Mutating an antibody Fv against a bacterial GIY-YIG protein

The target was a bacterial GIY-YIG domain-containing protein, possibly one domain of a longer chain. Its binding site was largely helical and rich in lysine and arginine, with aromatic side chains among the positive charges.

Target sequence: MKCYYTYIITNRKSGTIYTGMTNDLAVRIYQHKQKLVPGFSKKYNLNKLVWFEEHRTPQDAIDREKQIKGWKRYKKIALIEEMNPQWMDLYKGLF

Starting Fv sequences: VH: QVQLVQSGAEVKKPGASVKVSCKASGYTFTYYIIHWVRQAPGQGLEWMGYIFPGDDDIKYNEKFRGKATMTSDTSASTAYMELSSLRSDDTAVYYCARTVPNRDYLGYWGQGTTVTVSS VL: DIVMTQSPSTLSASVGDRVTITCKASQDEGAVLAWYQQKPGKAPKLLISDAKYLESGVPSRFSGSGSGTEFTLTISSLQPDDFATYFCQQTYSPVDTFGQGTKLEIK

The two are predicted to dock like this:
């Protein structure tokens, strides 16, 4: 069964937040850490995984990504802190 | 292209009400917050609040609670702001604005709606 | 609410000058700050996001810096097109606030 992910990365706790989606979370975060994903996340050096959510369909992951992108910062922070109150980099836990 | 087109200028007497519209196009209306910002003549920008269309997340600057009412019509991709019990100091340009993706900054602005309240 | 205080309120300068506008926050807001330019009769235009990142199409003579409670907007070589009012905005809290504005007058 394939899984799809909506995820949030940052550079630091008080810093810039980026929302994305992928069908392979570990690979995508590795690409961010290696600056292989062009655009906003590369420009801001965003590579710390602080939140993610699994979906059964790519459309659900896409819809969630677009929704979160439009949120006020405090809602994104609340979402992150519900899962990850210490803002730990969740990348190593994917293995 | 993201566009916000606002309703035309209004001239009102004190005590009346006005409803300003903001029609959005070029994006999914229910995915982004619409902010309202006013600017009295010769004055700075004043944040009035926001509405998240299709969601119960509405927030007012306390200064405008009871004065402004924000609503949306998702089928028409239109946000509204109604001002009640108008006074001369409600004379201003009223802007709607949308955030850029992933950040809380206002990258897309309507052209503004001038509301003039005079006797 | 986070109060944003800009200085100066009005600034007169000549073409070619380096100008700096300061915005101070009443509490630590990290780097969650934007700068806007507004010309008479027009809607504001987003210039700088997250304190220091220029938006697409903004000339490189504009720069931003700062974090915490003090932020600056700098124009390295003032051009005639830069005549405008400049506003900072914090969006760190659920309630947004703007600075009162800085009117830049070009001689």
């Amino acid at each position: 069964m394939k899984c799809y992910y909506t995820y949030i990365i940052t550079n630091r706790k008080s810093g810039t937040i980026y929302t994305g989606m992928t069908n392979d979370l570990a690979v995508r975060i590795y690409q961010h850490k290696q600056k292989l994903v062009p655009g906003f996340s590369k420009k801001y050096n965003l590579n710390k995984l602080v939140w993610f959510e699994e979906h059964r369909t790519p459309q659900d992951a896409i819809d969630r990504e677009k929704q979160i992108k439009g949120w006020k910062r405090y809602k994104k922070i609340a979402l992150i802190e519900e899962m990850n109150p210490q803002w730990m980099d969740l990348y190593k836990g994917l293995f | 292209q993201v566009q916000l087109v606002q309703s035309g200028a209004e001239v009102k007497k004190p005590g009346a009400s006005v409803k300003v519209s903001c029609k959005a196009s070029g994006y999914t209306f229910t995915y982004y917050i619409i902010h309202w910002v006013r600017q009295a003549p010769g004055q700075g920008l004043e944040w009035m609040g926001y509405i998240f269309p299709g969601d119960d997340d509405i927030k007012y600057n306390e200064k405008f609670r009871g004065k402004a009412t924000m609503t949306s019509d998702t089928s028409a991709s239109t946000a509204y702001m109604e001002l009640s019990s108008l006074r001369s100091d409600d004379t201003a340009v009223y802007y709607c604005a949308r955030t850029v993706p992933n950040r809380d900054y206002l990258g897309y602005w309507g052209q503004g709606t001038t509301v003039t309240v005079s006797s | 609410d986070i109060v944003m205080t800009q200085s100066p309120s009005t600034l007169s300068a000549s073409v070619g000058d380096r100008v700096t506008i300061t915005c101070k926050a009443s509490q630590d807001e990290g780097a969650v700050l934007a700068w806007y330019q507004q010309k008479p009769g027009k809607a504001p235009k987003l210039l700088i996001s997250d304190a220091k990142y220029l938006e697409s199409g903004v000339p490189s003579r504009f720069s931003g810096s700062g974090s915490g409670t003090e932020f600056t907007l700098t124009i390295s070589s003032l051009q005639p097109d830069d005549f405008a009012t400049y506003f900072c905005q914090q969006t760190y809290s659920p309630v947004d606030t703007f600075g009162q504005g800085t009117k830049l007058e070009i001689k």

Residues are numbered sequentially along each chain, not by an antibody scheme. All structures and binding effects described here were predicted by computation, and none was measured in a laboratory. Each step was compared with the parent sequence, meaning the best design up to that point.

In the starting model, heavy-chain D104 and light-chain D96 formed salt bridges with target K72, while heavy-chain D55 and D57 paired with target K75. The heavy-chain CDR-H3 loop also reached target Y18, F40 and Y44.

The first step, heavy-chain V100E in CDR-H3, was predicted to be tolerated. Valine had only grazed target K69, and glutamate did no more. Elsewhere, heavy-chain H35 gained packing against target K72, while two hydrogen bonds to target Y44 were lost. The added charge found no partner, and the parent sequence was kept.

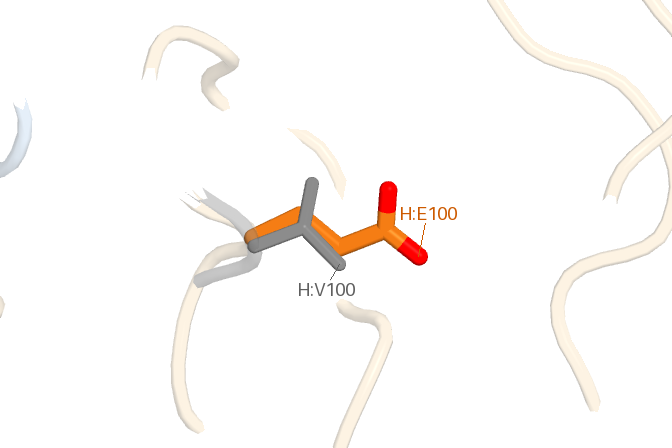
Heavy-chain V100E is shown with the old side chain gray and the new one orange; target residues, blue in close-ups, are too distant to appear here. Dashes in these pictures mark polar contacts in a single prediction; the text goes by what most predictions agree on, which may be fewer bonds.

With light-chain S93W in CDR-L3, the design ranked far worse. Serine had made only marginal contact with target K72, and the mutant could not be placed reliably on the target. The contacts did not explain so large a loss, and serine stayed.

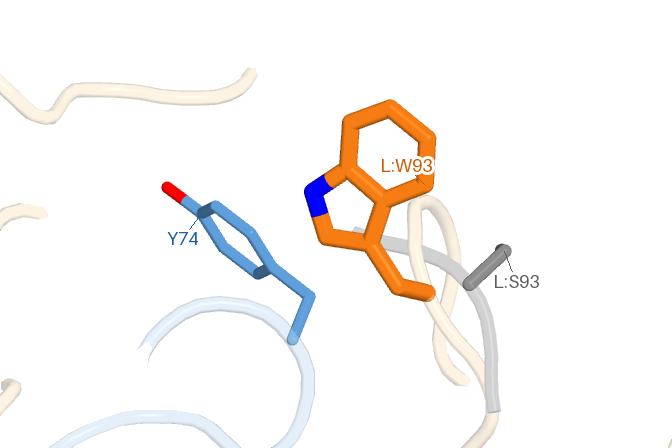
Light-chain S93W is shown with target Y74.

Heavy-chain K59W in CDR-H2 left the ranking about the same. Lysine had brushed target Y74, whereas tryptophan packed against that ring, as did heavy-chain Y50. Extra aromatic contact here apparently brought no net benefit, and the mutation was dropped.

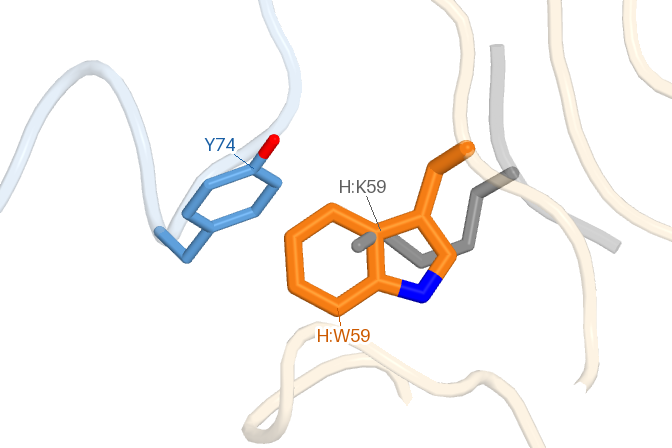
Heavy-chain K59W is shown beside target Y74.

The next step, heavy-chain G54R in CDR-H2, was predicted to be advantageous. Glycine had made no consistent contact, but arginine lay against target Q67. Heavy-chain Y31 gained a hydrogen bond to target K66, although hydrogen bonds to target Y74 and T19 disappeared. A long side chain probably helped by covering helix surface that glycine could not reach. This variant became the parent sequence.

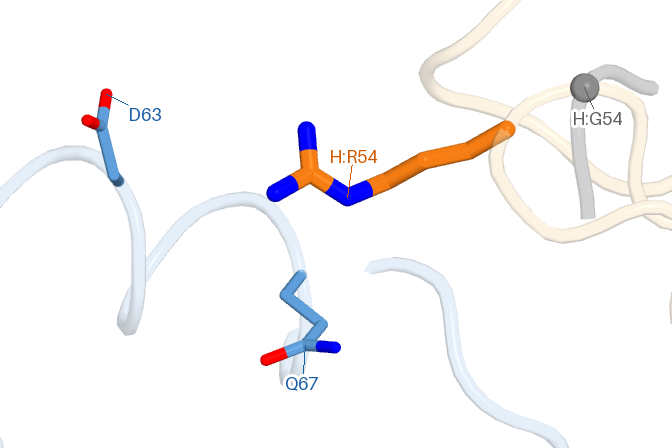
Heavy-chain G54R is shown with target D63 and Q67, the old binder superimposed on the new pose.

Heavy-chain D104N in CDR-H3 made the modelled interaction much weaker. Aspartate had packed against target K72 and R73, forming a salt bridge with the former and a hydrogen bond to the backbone of the latter. With asparagine, no dependable binding arrangement emerged. Because the two side chains are nearly the same size, the result suggested that this basic patch needed the charge or hydrogen-bonding pattern of a carboxylate. Aspartate was retained.

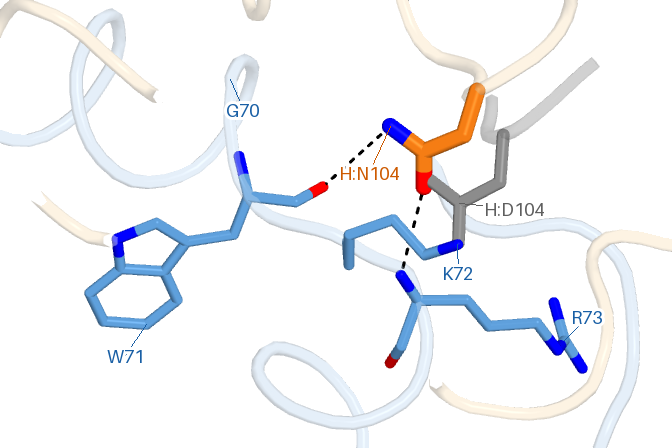
Heavy-chain D104N is shown with target G70, W71, K72 and R73.

Heavy-chain Y31D in CDR-H1 and light-chain A31D in CDR-L1 were made together, and the pair ranked better. The light-chain position exchanged a backbone hydrogen bond with target S14 for a salt bridge with target R12, a loop residue. The heavy-chain position gave up its packing and hydrogen bond with target K66, against which heavy-chain R54 now lay despite their like charges. Added negative charge plausibly suited the basic surface, but neither mutation could be credited alone. Both were carried forward.

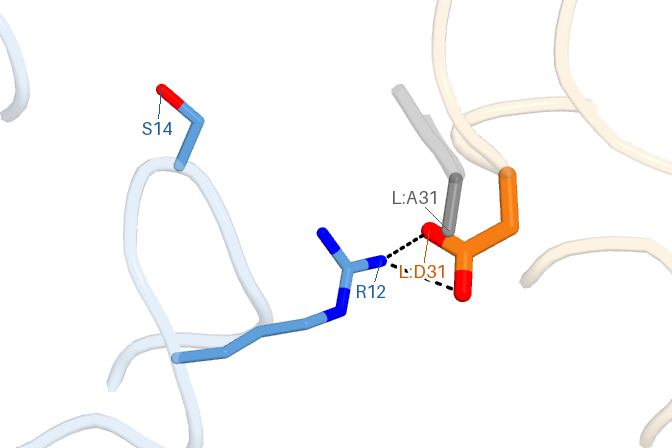
Light-chain A31D is shown with target R12 and S14.

After heavy-chain N102Y in CDR-H3 and light-chain E29I in CDR-L1, the modelled interaction got stronger. In the parent sequence, the asparagine had packed against target Y18 and F40. Tyrosine kept those contacts, added packing on target K69 and made a backbone hydrogen bond to target K76. Light-chain position 29 had no lasting contact in either form. The contacts pointed to a ring fitting well among the target's aromatic residues, though an indirect light-chain effect could not be excluded. Both mutations entered the parent sequence.

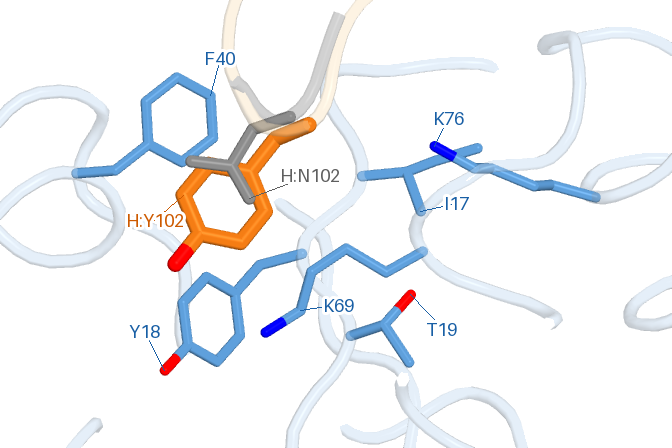
Heavy-chain N102Y is shown among target I17, Y18, T19, F40, K69 and K76.

Combining heavy-chain R103W in CDR-H3 with light-chain T91E in CDR-L3 was predicted to be damaging. Arginine had packed on target F40 and hydrogen-bonded to target Y44; tryptophan packed on both and on target T16. The glutamate formed a salt bridge with target K72, which threonine had scarcely reached, while heavy-chain D104 switched its salt bridge from target K72 to R73. Heavy-chain Y102 lost its contacts with target K69 and K76. New salt bridges thus came at the expense of established contacts, and neither mutation was kept.

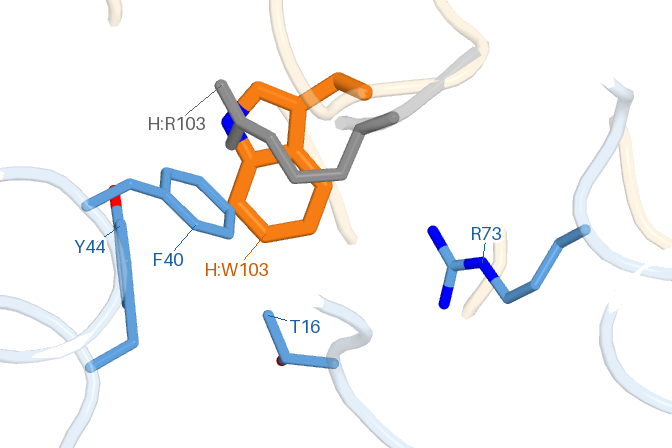
Heavy-chain R103W is shown with target T16, F40, Y44 and R73.

Heavy-chain R54Y with light-chain S93W ranked about level with the parent sequence. Tyrosine preserved the packing on target K66 and Q67, removed the close approach of like charges and hydrogen-bonded to the backbone of target D63. Against this, light-chain D50 lost hold of target Y44, and heavy-chain Y102 lost its bond to target K76. The tryptophan made no persistent contact, so its large penalty earlier seemed to depend on the surrounding sequence. The pair was not adopted.

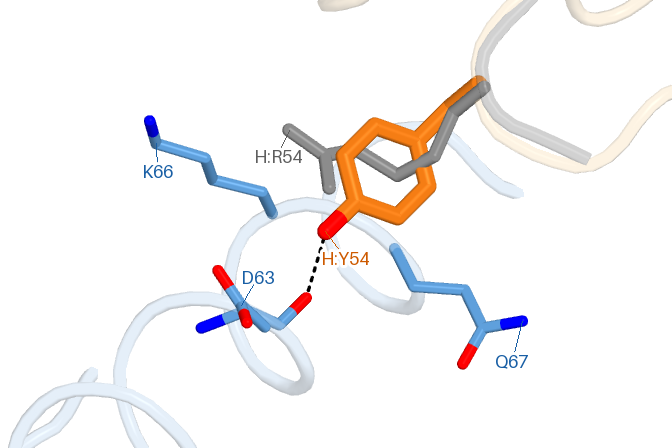
Heavy-chain R54Y is shown with target D63, K66 and Q67.

Heavy-chain R103W on its own was predicted to be tolerated. Tryptophan again traded a hydrogen bond for broader packing across target T16, F40 and Y44. Heavy-chain Y102 lost the same contacts as before, and heavy-chain D104 again lost its salt bridge with target K72. Those losses therefore could not alone explain why the earlier pair ranked worse. The comparison implicated light-chain T91E, at least alongside this tryptophan. The parent sequence was unchanged.

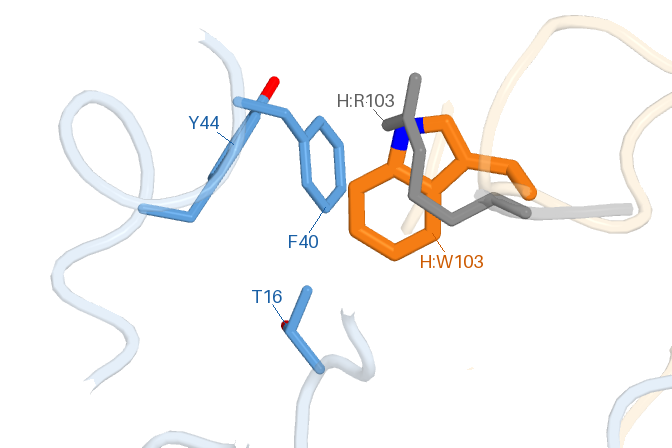
Heavy-chain R103W is shown with target T16, F40 and Y44.

Light-chain L54I in CDR-L2 left the modelled interaction about as strong as before. Leucine had skimmed target K43, and isomeric isoleucine made no regular contact, while light-chain D50 lost its packing on target Y44. The side chain appeared to be peripheral, and leucine remained.

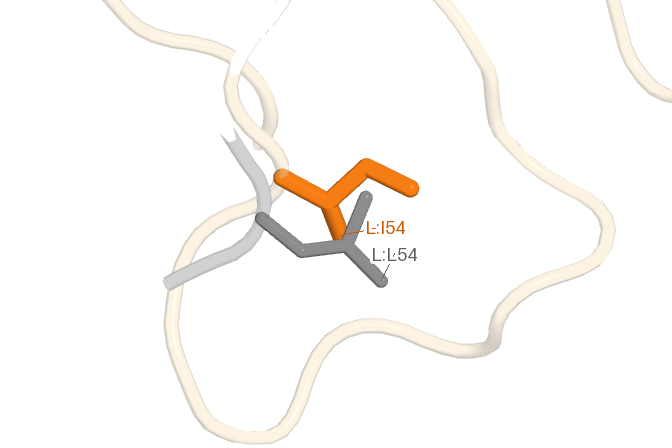
Light-chain L54I is shown with no target residue near enough to draw.

The step pairing heavy-chain Y50V in CDR-H2 with light-chain D31R ranked worse. Valine still packed on target K72 but had no hydroxyl to bond with target Y74. Arginine replaced the salt bridge to target R12 with two neighbouring positive charges. Contacts with target W71 and Y44 were also lost elsewhere. Either the missing hydrogen bond or the repulsion could have contributed, and both mutations were discarded.

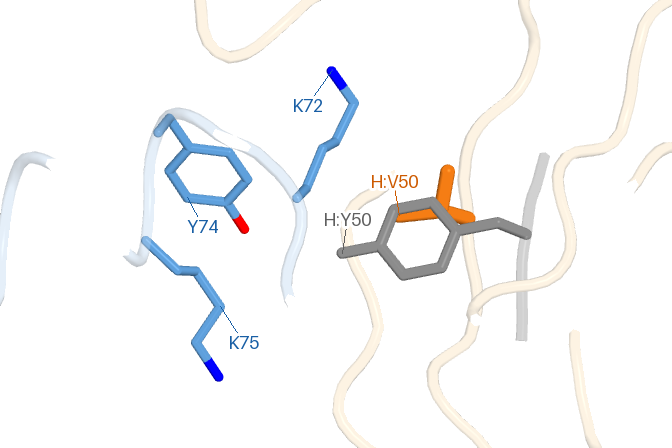
Heavy-chain Y50V is shown with target K72, Y74 and K75.

Heavy-chain D104W together with light-chain D50I in CDR-L2 was predicted to be severely damaging. The heavy-chain aspartate had held target K72 and the backbone of target R73, and the light-chain aspartate had hydrogen-bonded to target Y44. The mutant gave no trustworthy model of the complex. Replacing two carboxylates with hydrophobic groups probably suited these polar partners poorly, consistent with the sensitivity of heavy-chain position 104, but the two effects could not be separated. Both aspartates stayed.

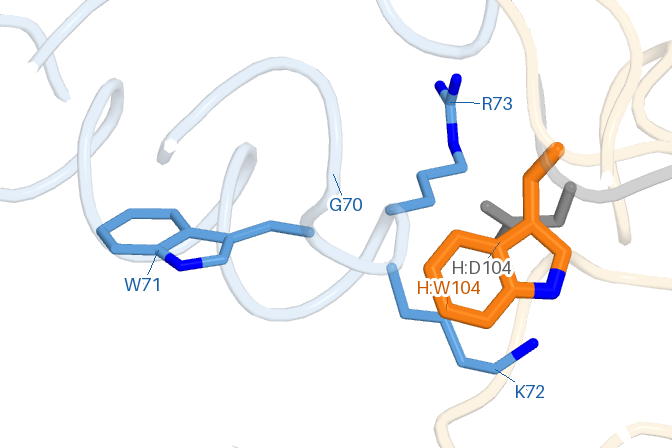
Heavy-chain D104W is shown with target G70, W71, K72 and R73.

With heavy-chain R54D and light-chain D50L, the modelled interaction got far weaker. The binder's placement was too uncertain for new contacts to be read. Aspartate might have complemented target K66, but may have been too short to reproduce arginine's packing, and a leucine side chain could not hydrogen-bond to target Y44. Both hydrophobic replacements of light-chain D50 had now accompanied large losses, although neither was tested alone. The parent sequence stood.

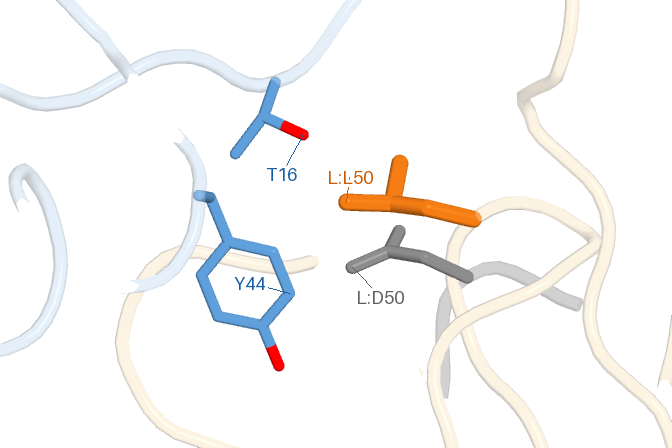
Light-chain D50L is shown with target T16 and Y44.

Heavy-chain F52Y and R54Y, both in CDR-H2, were predicted to be neutral together. Heavy-chain Y52 retained phenylalanine's packing on target Q67, G70 and W71 and added a hydrogen bond to the backbone of target K66. Heavy-chain Y54 again bonded to the backbone of target D63. These gains may have been offset by lost contacts from heavy-chain Y102 to target K76 and from light-chain D50 to target Y44. Neither mutation was carried forward.

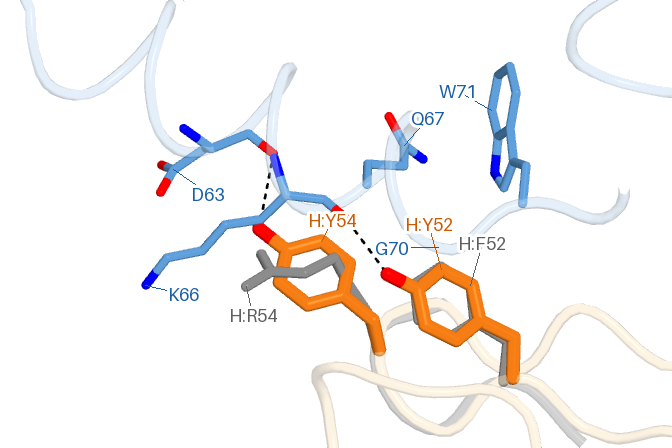
Heavy-chain F52Y and R54Y are shown with target D63, K66, Q67, G70 and W71.

Heavy-chain I33T in CDR-H1 ranked better. Isoleucine had packed against target G70, W71 and K72, whereas threonine made only slight contact with target G70. A smaller, more polar residue may have sat more comfortably beside the charged groups around target K72, but the contacts themselves did not account for the gain. The mutation was kept.

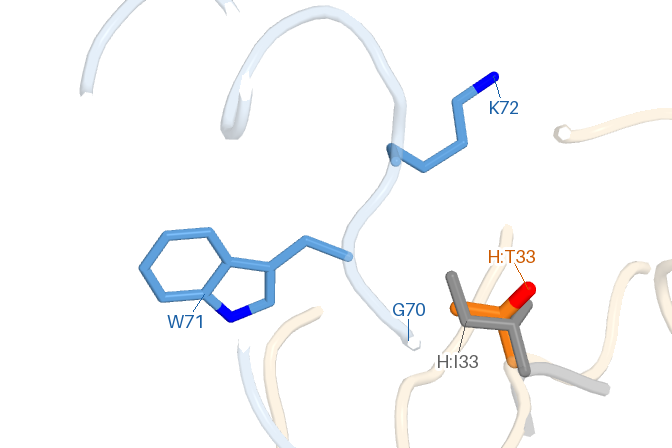
Heavy-chain I33T is shown with target G70, W71 and K72.

This variant was the best overall, ranking far better than the start with a confidently predicted interface. It carried heavy-chain Y31D, I33T, G54R and N102Y, together with light-chain E29I and A31D.

Final Fv sequences: VH: QVQLVQSGAEVKKPGASVKVSCKASGYTFTDYTIHWVRQAPGQGLEWMGYIFPRDDDIKYNEKFRGKATMTSDTSASTAYMELSSLRSDDTAVYYCARTVPYRDYLGYWGQGTTVTVSS VL: DIVMTQSPSTLSASVGDRVTITCKASQDIGDVLAWYQQKPGKAPKLLISDAKYLESGVPSRFSGSGSGTEFTLTISSLQPDDFATYFCQQTYSPVDTFGQGTKLEIK

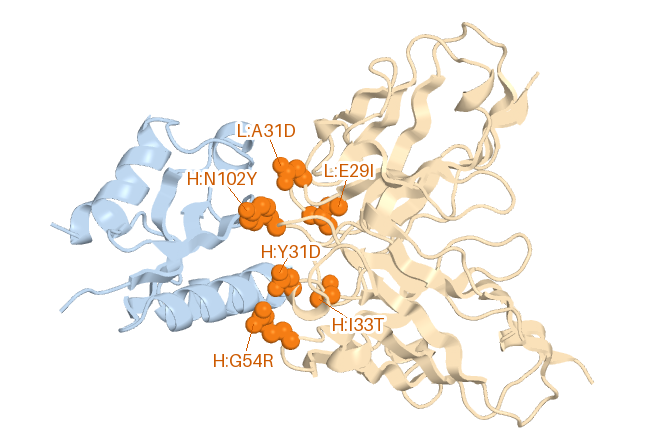
The whole final complex is shown with the target pale blue, the binder pale orange and side chains that differ from the start as orange spheres.

The predictions favored a binder that met this target's positive charges with well-placed carboxylates: heavy-chain D104 and light-chain D96 at target K72, heavy-chain D57 at target K75, and light-chain D31 at target R12. Around them, the favored design set heavy-chain Y102 against target Y18 and F40, a ring at heavy-chain position 52 against target W71, and hydrogen bonds from heavy-chain Y50 to target Y74 and from light-chain D50 to target Y44. Large side chains suited heavy-chain positions 54 (arginine or tyrosine) and 103 (arginine or tryptophan), while threonine was preferred to isoleucine at heavy-chain position 33.

The clearest change to avoid was replacing heavy-chain D104, even with asparagine. Paired mutations also argued against hydrophobic residues at light-chain position 50, glutamate at light-chain position 91, and combining arginine at light-chain position 31 with valine at heavy-chain position 50. Tryptophan at light-chain position 93 was a risk with no predicted benefit. Additional packing or hydrogen bonds often left the ranking unchanged, particularly when established contacts were lost in exchange.